The site on this DUF2267 domain-containing protein from Streptomyces poses a problem of mixed chemistry. Its helices and loops present an acidic stretch, a pair of arginines and a tryptophan, so a partner has to lie against both signs of charge and an aromatic ring while competing with the water that solvates them.

The target sequence is: MRLDEFLTLVRDRGEYHSEDEAEQVSRAVLWVVASRVGPEEATALASDLPAPLAEALRLERGRPESFGRDEFLQRVAQQTGARPRTAEWDAGAVLSTLTEAVPGERVDRLLTHLPTDCADLFGRTAGR

The starting design, a helical minibinder of 73 residues, is: QTIMEASEQLRDELDPNDNEAMLAIRMFRSAAKKGDKEKMQAALAELRSLGAITSERAEEVNRELERDVAALN

Structure prediction before any mutation:
Amino acid sequence: MRLDEFLTLVRDRGEYHSEDEAEQVSRAVLWVVASRVGPEEATALASDLPAPLAEALRLERGRPESFGRDEFLQRVAQQTGARPRTAEWDAGAVLSTLTEAVPGERVDRLLTHLPTDCADLFGRTAGR
Amino acid sequence: QTIMEASEQLRDELDPNDNEAMLAIRMFRSAAKKGDKEKMQAALAELRSLGAITSERAEEVNRELERDVAALN
């Protein structure tokens, strides 16, 4: 998926005012994903995404951190300067677009590395 | 004069640095695309509760919402 196509979908889903805002939100969410899944999975995901988004995934170099949905959203909020409720909206807009941008096998792999209660952010019914 | 056009005017009147108001208008616009009256009214009530819009402005937008929903029936 091209960058402009990705950002158009994120902008529409998030009702963001600009493509620039959609990009900033997308990068913030992806940076937190990278923190949760670690550099190996983040690098694999980055190979499926256009350059500015791939760059956000490569900014995190630490080992995968084990944190739940609430901490995930708090970190997104910290990156965007928003509150956790806004971060939930932002994560939903970005992650549901991600499911269309990358192969389904990639999404399945990401979900095995994310908290199980994050499935709804990808537009899927929450499994256990 | 659609509810989406009214929502654009309302968004332009908000402080873009007011993150809670910006979230509420995004929720309103998303609900409006789906025709979800309850979610539109909840988002509008939140904007008023935040002090981001006056009660008079909220009543104006609610009248637009009720006209559009009635036209759909």
């Amino acid at each position: 998926m091209r960058l402009d196509e990705f950002l158009t979908l994120v902008r529409d889903r998030g009702e963001y005012h600009s493509e620039d805002e959609a990009e900033q939100v997308s990068r913030a969410v992806l940076w937190v994903v990278a923190s949760r899944v670690g550099p190996e999975e983040a690098t694999a995901l980055a190979s499926d995404l256009p350059a500015p988004l791939a760059e956000a995934l490569r900014l995190e170099r630490g080992r995968p951190e084990s944190f739940g949905r609430d901490e995930f959203l708090q970190r997104v909020a910290q990156q965007t300067g928003a509150r956790p409720r806004t971060a939930e909206w932002d994560a939903g807009a970005v992650l549901s677009t991600l499911t269309e941008a990358v192969p389904g096998e990639r999404v399945d792999r990401l979900l095995t590395h994310l908290p199980t209660d994050c499935a709804d952010l990808f537009g899927r019914t929450a499994g256990r | 004069q659609t509810i989406m056009e009214a929502s654009e005017q309302l968004r332009d009147e908000l402080d873009p640095n007011d993150n809670e108001a910006m979230l509420a208008i995004r929720m309103f616009r998303s609900a409006a695309k789906k025709g979800d009256k309850e979610k539109m009214q909840a988002a509008l009530a939140e904007l008023r509760s935040l002090g981001a819009i006056t009660s008079e402005r909220a009543e104006e937008v609610n009248r637009e919402l009720e006209r559009d929903v009635a036209a759909l029936n």

The structures here are predictions, and every change in binding comes from a computational assessment of them, with nothing measured. Each round puts mutations into the template, meaning the best binder so far.

Round 1 tries E20Y/L23I, both on the binder's second helix, which faces the site. E20 packs against target R83 and forms a salt bridge with it, while L23 lies against target R85, T86 and W89. What follows for predicted binding is a large impairment. The variant cannot be placed reliably on the target, so there are no new contacts to read. A β-branched isoleucine may fit poorly where leucine sat, but tyrosine also adds bulk and removes a charge, and the effects cannot be separated.

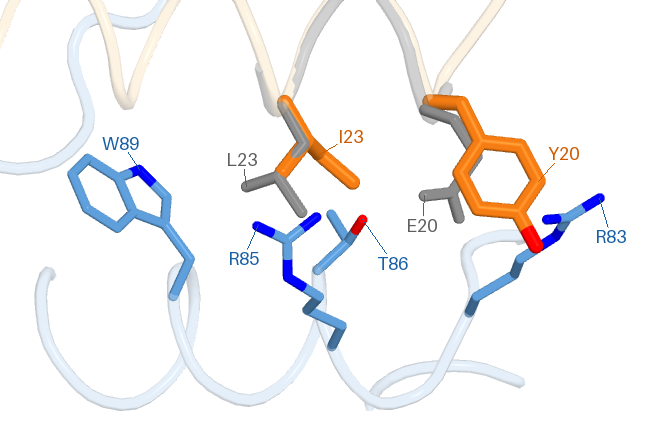
E20Y/L23I is laid onto the template's pose, with old side chains in gray, new ones in orange, and target R83, R85, T86 and W89 in blue. Dashes in these pictures mark polar contacts in a single prediction; some don't hold up in repeat predictions, and the text doesn't count them.

Round 2 pairs R11Q with L23K. Binder R11, on the first helix, has no persistent partner, whereas L23 has its patch of target R85, T86 and W89. If this pair is tested, it should come out far behind the template. No dependable binding mode emerges. I suspect the lysine, which would bring a positive charge into a packed spot beside target R85, although it is not tried alone.

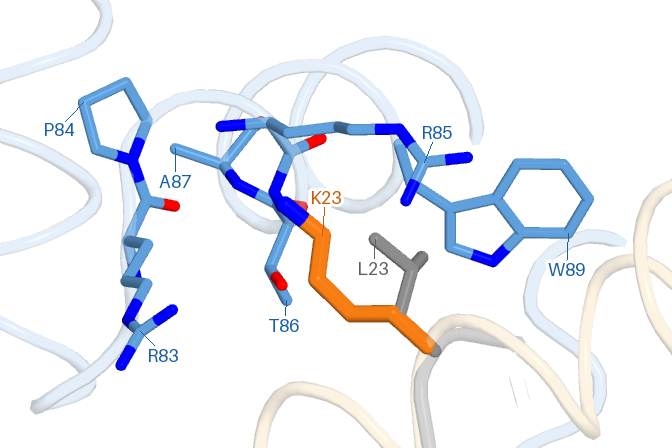
L23K is superimposed on the template's pose near target R83, R85, T86 and W89.

Round 3 makes N19T on the second helix, where the asparagine only grazes target G81 and T86. The binder bearing it is predicted to engage the target about as tightly as the template does, and the mutation is not kept. Threonine makes no lasting contact, so giving up that glancing touch appears to cost little.

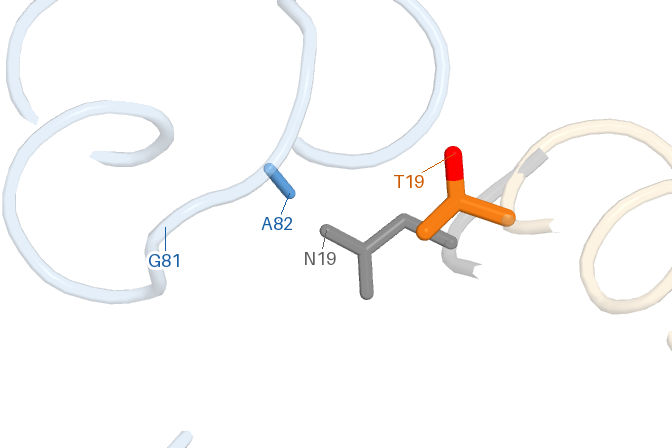
N19T is shown beside target G81 and A82.

Round 4 turns to R26W. This second-helix arginine rests against target E15 and W89 and pairs its charge with target E21. Introduced into the binder, the tryptophan gives a predicted affinity that is severely compromised. The complex no longer has a well-defined arrangement. A rigid, neutral indole probably cannot follow the path of a flexible cation between an aromatic ring and acidic side chains.

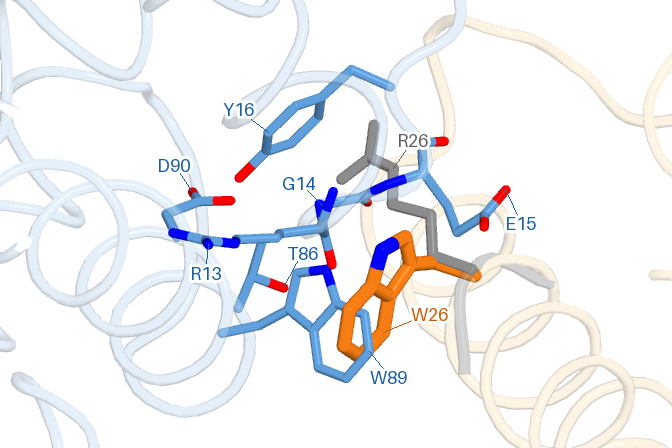
R26W is overlaid on the template's pose among target residues including E15, Y16 and W89.

Round 5 combines E20D/R29Y. Binder E20 pairs with target R83, and R29, further along the same helix, both packs and forms a salt bridge with target E15. With these in place, the binder is expected to underperform the template by a wide margin. Its position on the target is uncertain. Tyrosine cannot replace the charge facing target E15, and aspartate has less reach than glutamate, so either could contribute.

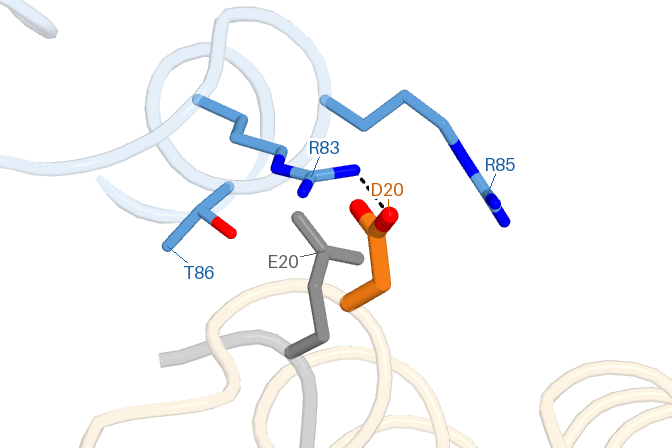
E20D is shown with target R83, R85 and T86.

Round 6 makes A6V, at a first-helix position with no regular target contact. In comparison to the template, the binder carrying it shows essentially no change in computed affinity, and alanine stays. Valine does not engage the target either, which probably explains the indifference. Binder R11 now settles against target H17, without evident benefit.

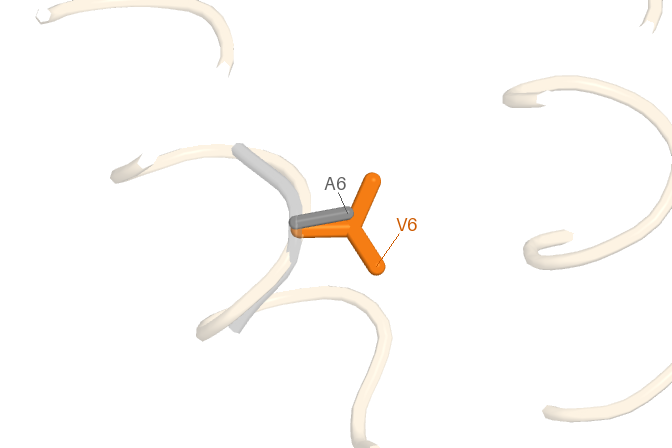
A6V is shown with no target residue near enough to draw.

Round 7 changes the binder by R26M, replacing the arginine that touches target E15, E21 and W89. The predicted consequence is impaired binding. No trustworthy geometry is available, but the loss is milder than with tryptophan. Methionine may preserve some of the packing of arginine's long, flexible stem while lacking its charged tip.

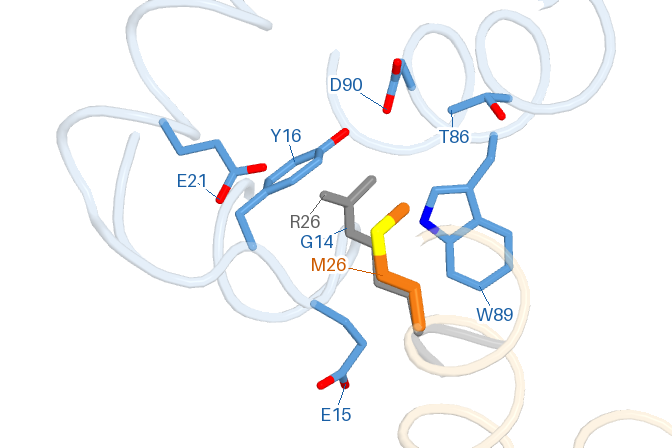
R26M is shown with target residues including E15, Y16, E21 and W89.

Round 8 takes R26M/M27Q. Binder R26 meets target E15, E21 and W89, and its neighbour M27 leans on target R85 and W89. This double mutant is expected to finish far behind the template. Its contacts cannot be assigned, but it fares worse than R26M alone, which points to an added cost from M27Q. A polar amide is plausibly a poor substitute for methionine against the target's indole.

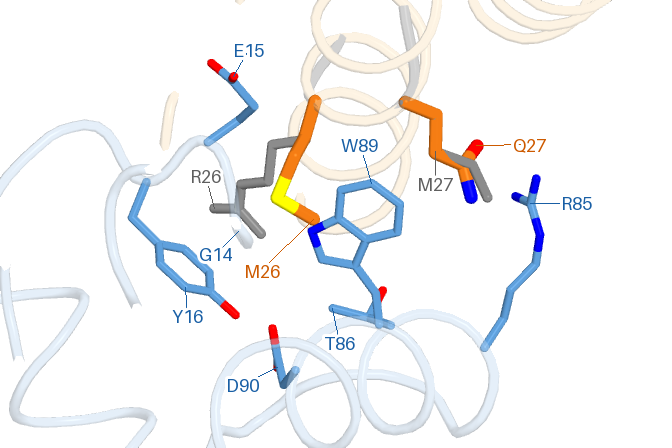
R26M/M27Q is laid onto the template's pose near target E15, R85 and W89.

Round 9 introduces E20Q/R26L, neutralizing the binder residues that form salt bridges with target R83 and E21, respectively. The resulting binder is modelled as engaging the target far less tightly than the template does. It finds no convincing placement. Leucine lacks arginine's reach and charge, which fits the other results at position 26, though the glutamine may share the blame.

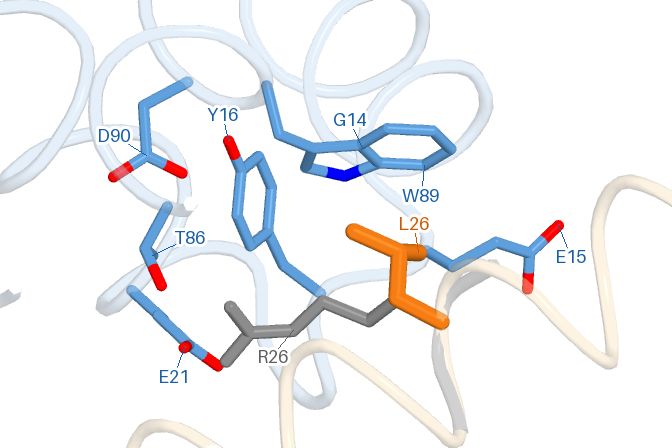
R26L is superimposed on the template's pose beside target E15, Y16, E21 and W89.

Round 10 tries N19L/R26Q. Binder N19 brushes target G81 and T86, while R26 lies across target E15 and W89 and reaches E21. Together the mutations give a computed affinity that is badly compromised. The interface is too uncertain to inspect. Glutamine's polarity may be no substitute for a guanidinium, which can attract carboxylates and stack on aromatic rings, but the leucine's part is unknown.

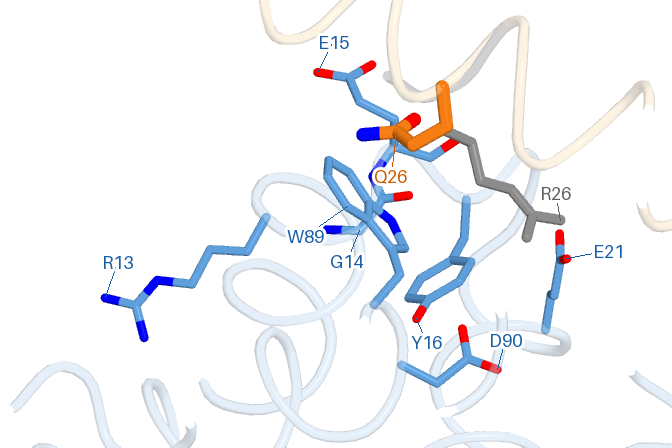
R26Q is overlaid on the template's pose with target E15, Y16, E21 and W89 nearby.

Round 11 makes E20D/K33D, altering salt bridges at opposite ends of the second helix, from E20 to target R83 and from K33 to target E15. With both aspartates in place, the binder is predicted to fall far short of the template. There is no reliable docking to examine. Reversing the charge at position 33 would set an acid against target E15, a likely repulsion, although the shortening at position 20 cannot be cleared.

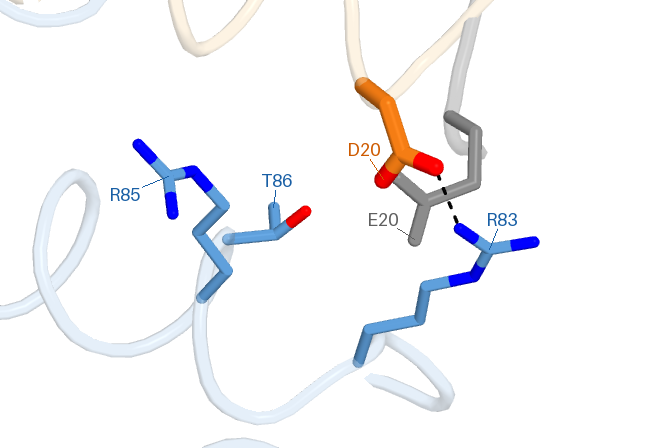
E20D is drawn alongside target R83, R85 and T86.

Round 12 tests N19D, at the asparagine that skims target G81 and T86. Compared with the template, this binder shows a gain in predicted affinity, and it becomes the new template. D19 forms a hydrogen bond with target T86. Aspartate is nearly the same shape as asparagine but a stronger acceptor, and its charge probably suits the nearby target arginines. Threonine, which makes no difference here, offers neither advantage.

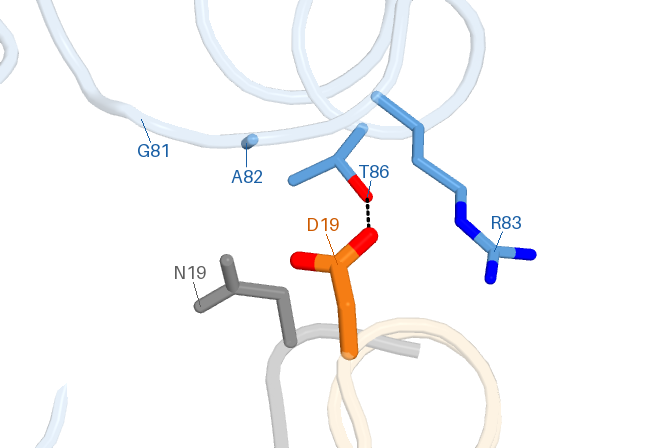
N19D is shown with target G81, A82, R83 and T86.

Round 13 changes the D19 template by E20P/E46D. E20 packs and pairs with target R83, and E46, on the third helix, forms a salt bridge with target R85. What follows is an enhancement of modelled binding, and both mutations are carried forward. P20 still rests against target R83, D46 keeps the bridge to target R85, and binder D19 takes over the ion pair with target R83. Proline often suits the first turn of a helix and may steady this end, though neither mutation is isolated. The glutamate at position 20 is evidently dispensable in this background, so I would hesitate to blame the earlier losses on its removal.

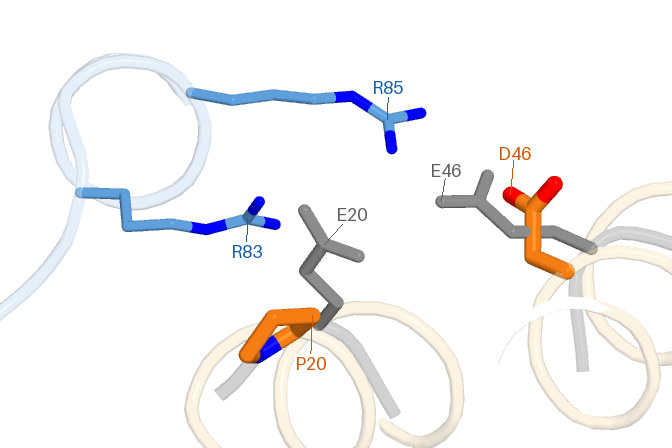
E20P/E46D is shown with target R83 and R85.

Round 14 tries R11H/R29S. In the current template, R11 lightly touches target H17, and R29 holds target E15 through packing and charge. If tested, the pair should land far behind the template. The prediction settles on no clear complex. Serine is too short and uncharged to do the work of R29, and both variants lacking that arginine fare badly, though each carries a second mutation.

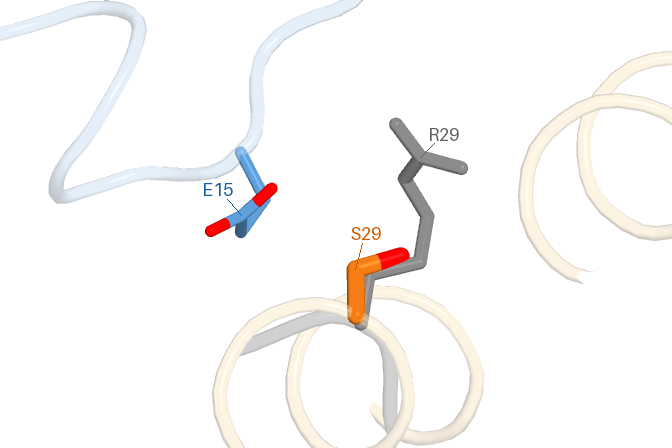
R29S is shown opposite target E15.

Round 15 combines L23Q/K33I. L23 sits against target R85, T86 and W89, while K33 bridges to target E15 and, in this template, donates a hydrogen bond to the backbone of target D12. The binder bearing both is predicted to hold the target much less tightly than the template does. Its placement is unresolved. The pair puts a polar group where a hydrocarbon packed and a hydrocarbon where a charge paired, and either mismatch could be enough.

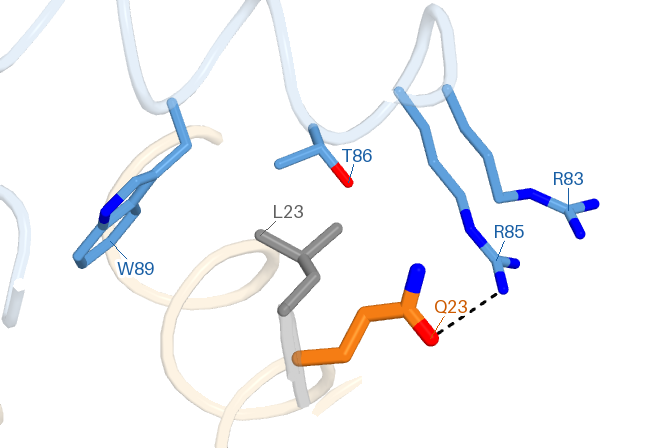
L23Q is shown among target R83, R85, T86 and W89.

Round 16 makes M22H/N62H, on the binder's second and fourth helices, where neither original residue keeps contact with the target. Introduced together, they give an improved computed affinity, and both are kept. Neither histidine engages the target steadily, and the salt bridges from binder D19 to target R83 and from binder R26 to target E21 disappear. The contacts do not explain this gain.

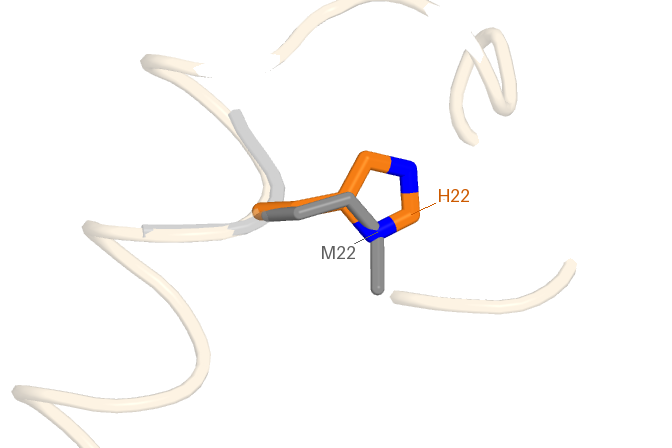
M22H is shown with no target residue within drawing distance.

The best design overall is therefore N19D/E20P/M22H/E46D/N62H, which has a confidently modelled interface and is predicted to bind far better than the starting design.

Its sequence is: QTIMEASEQLRDELDPNDDPAHLAIRMFRSAAKKGDKEKMQAALADLRSLGAITSERAEEVHRELERDVAALN

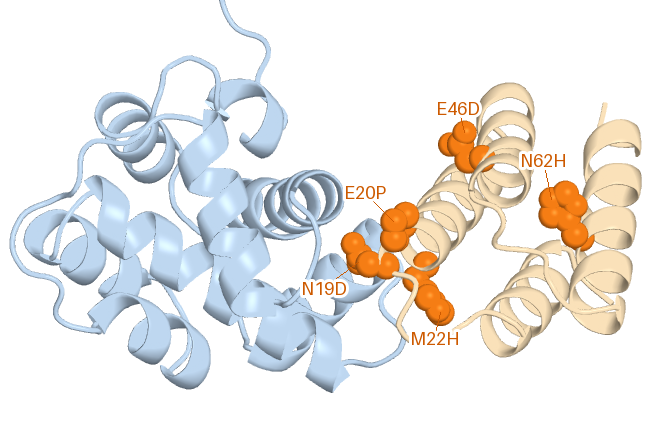
The whole final complex is shown with the target in pale blue, the binder in pale orange, and the side chains that differ from the start as orange spheres.

What the predictions favor against this target is a helix whose face runs from acidic through nonpolar to basic. At the acidic end they prefer aspartate at binder position 19, the one mutation that helps when tried alone. In the final model it packs against target A82 and T86 and forms hydrogen bonds with T86 and the backbone of target R83. Proline at binder position 20 rests against that same arginine. D46 and the two histidines arrive in favorable pairs, but none has a steady contact in the final interface, so they offer no clear rule.

In the middle, the favored binder covers target W89 with L23, M27, the small S30 and R26, with L23 also reaching target R85 and T86. Position 26 prefers arginine to either methionine or tryptophan. Since its bridge to target E21 is absent from the best design, its value probably lies in how a long cation fits against target E15, Y16 and W89. At the basic end, binder R29 and K33 converge on target E15, and K33 also bonds to the backbone of target D12, while binder R11 adds packing and a hydrogen bond to target H17 from the first helix.

The clearest thing to avoid is replacing binder R26. On the less direct evidence of paired mutations, the predictions also favor keeping binder positions 23 and 27 nonpolar, as leucine and methionine, and keeping long, positively charged side chains at 29 and 33 in preference to neutral or acidic ones.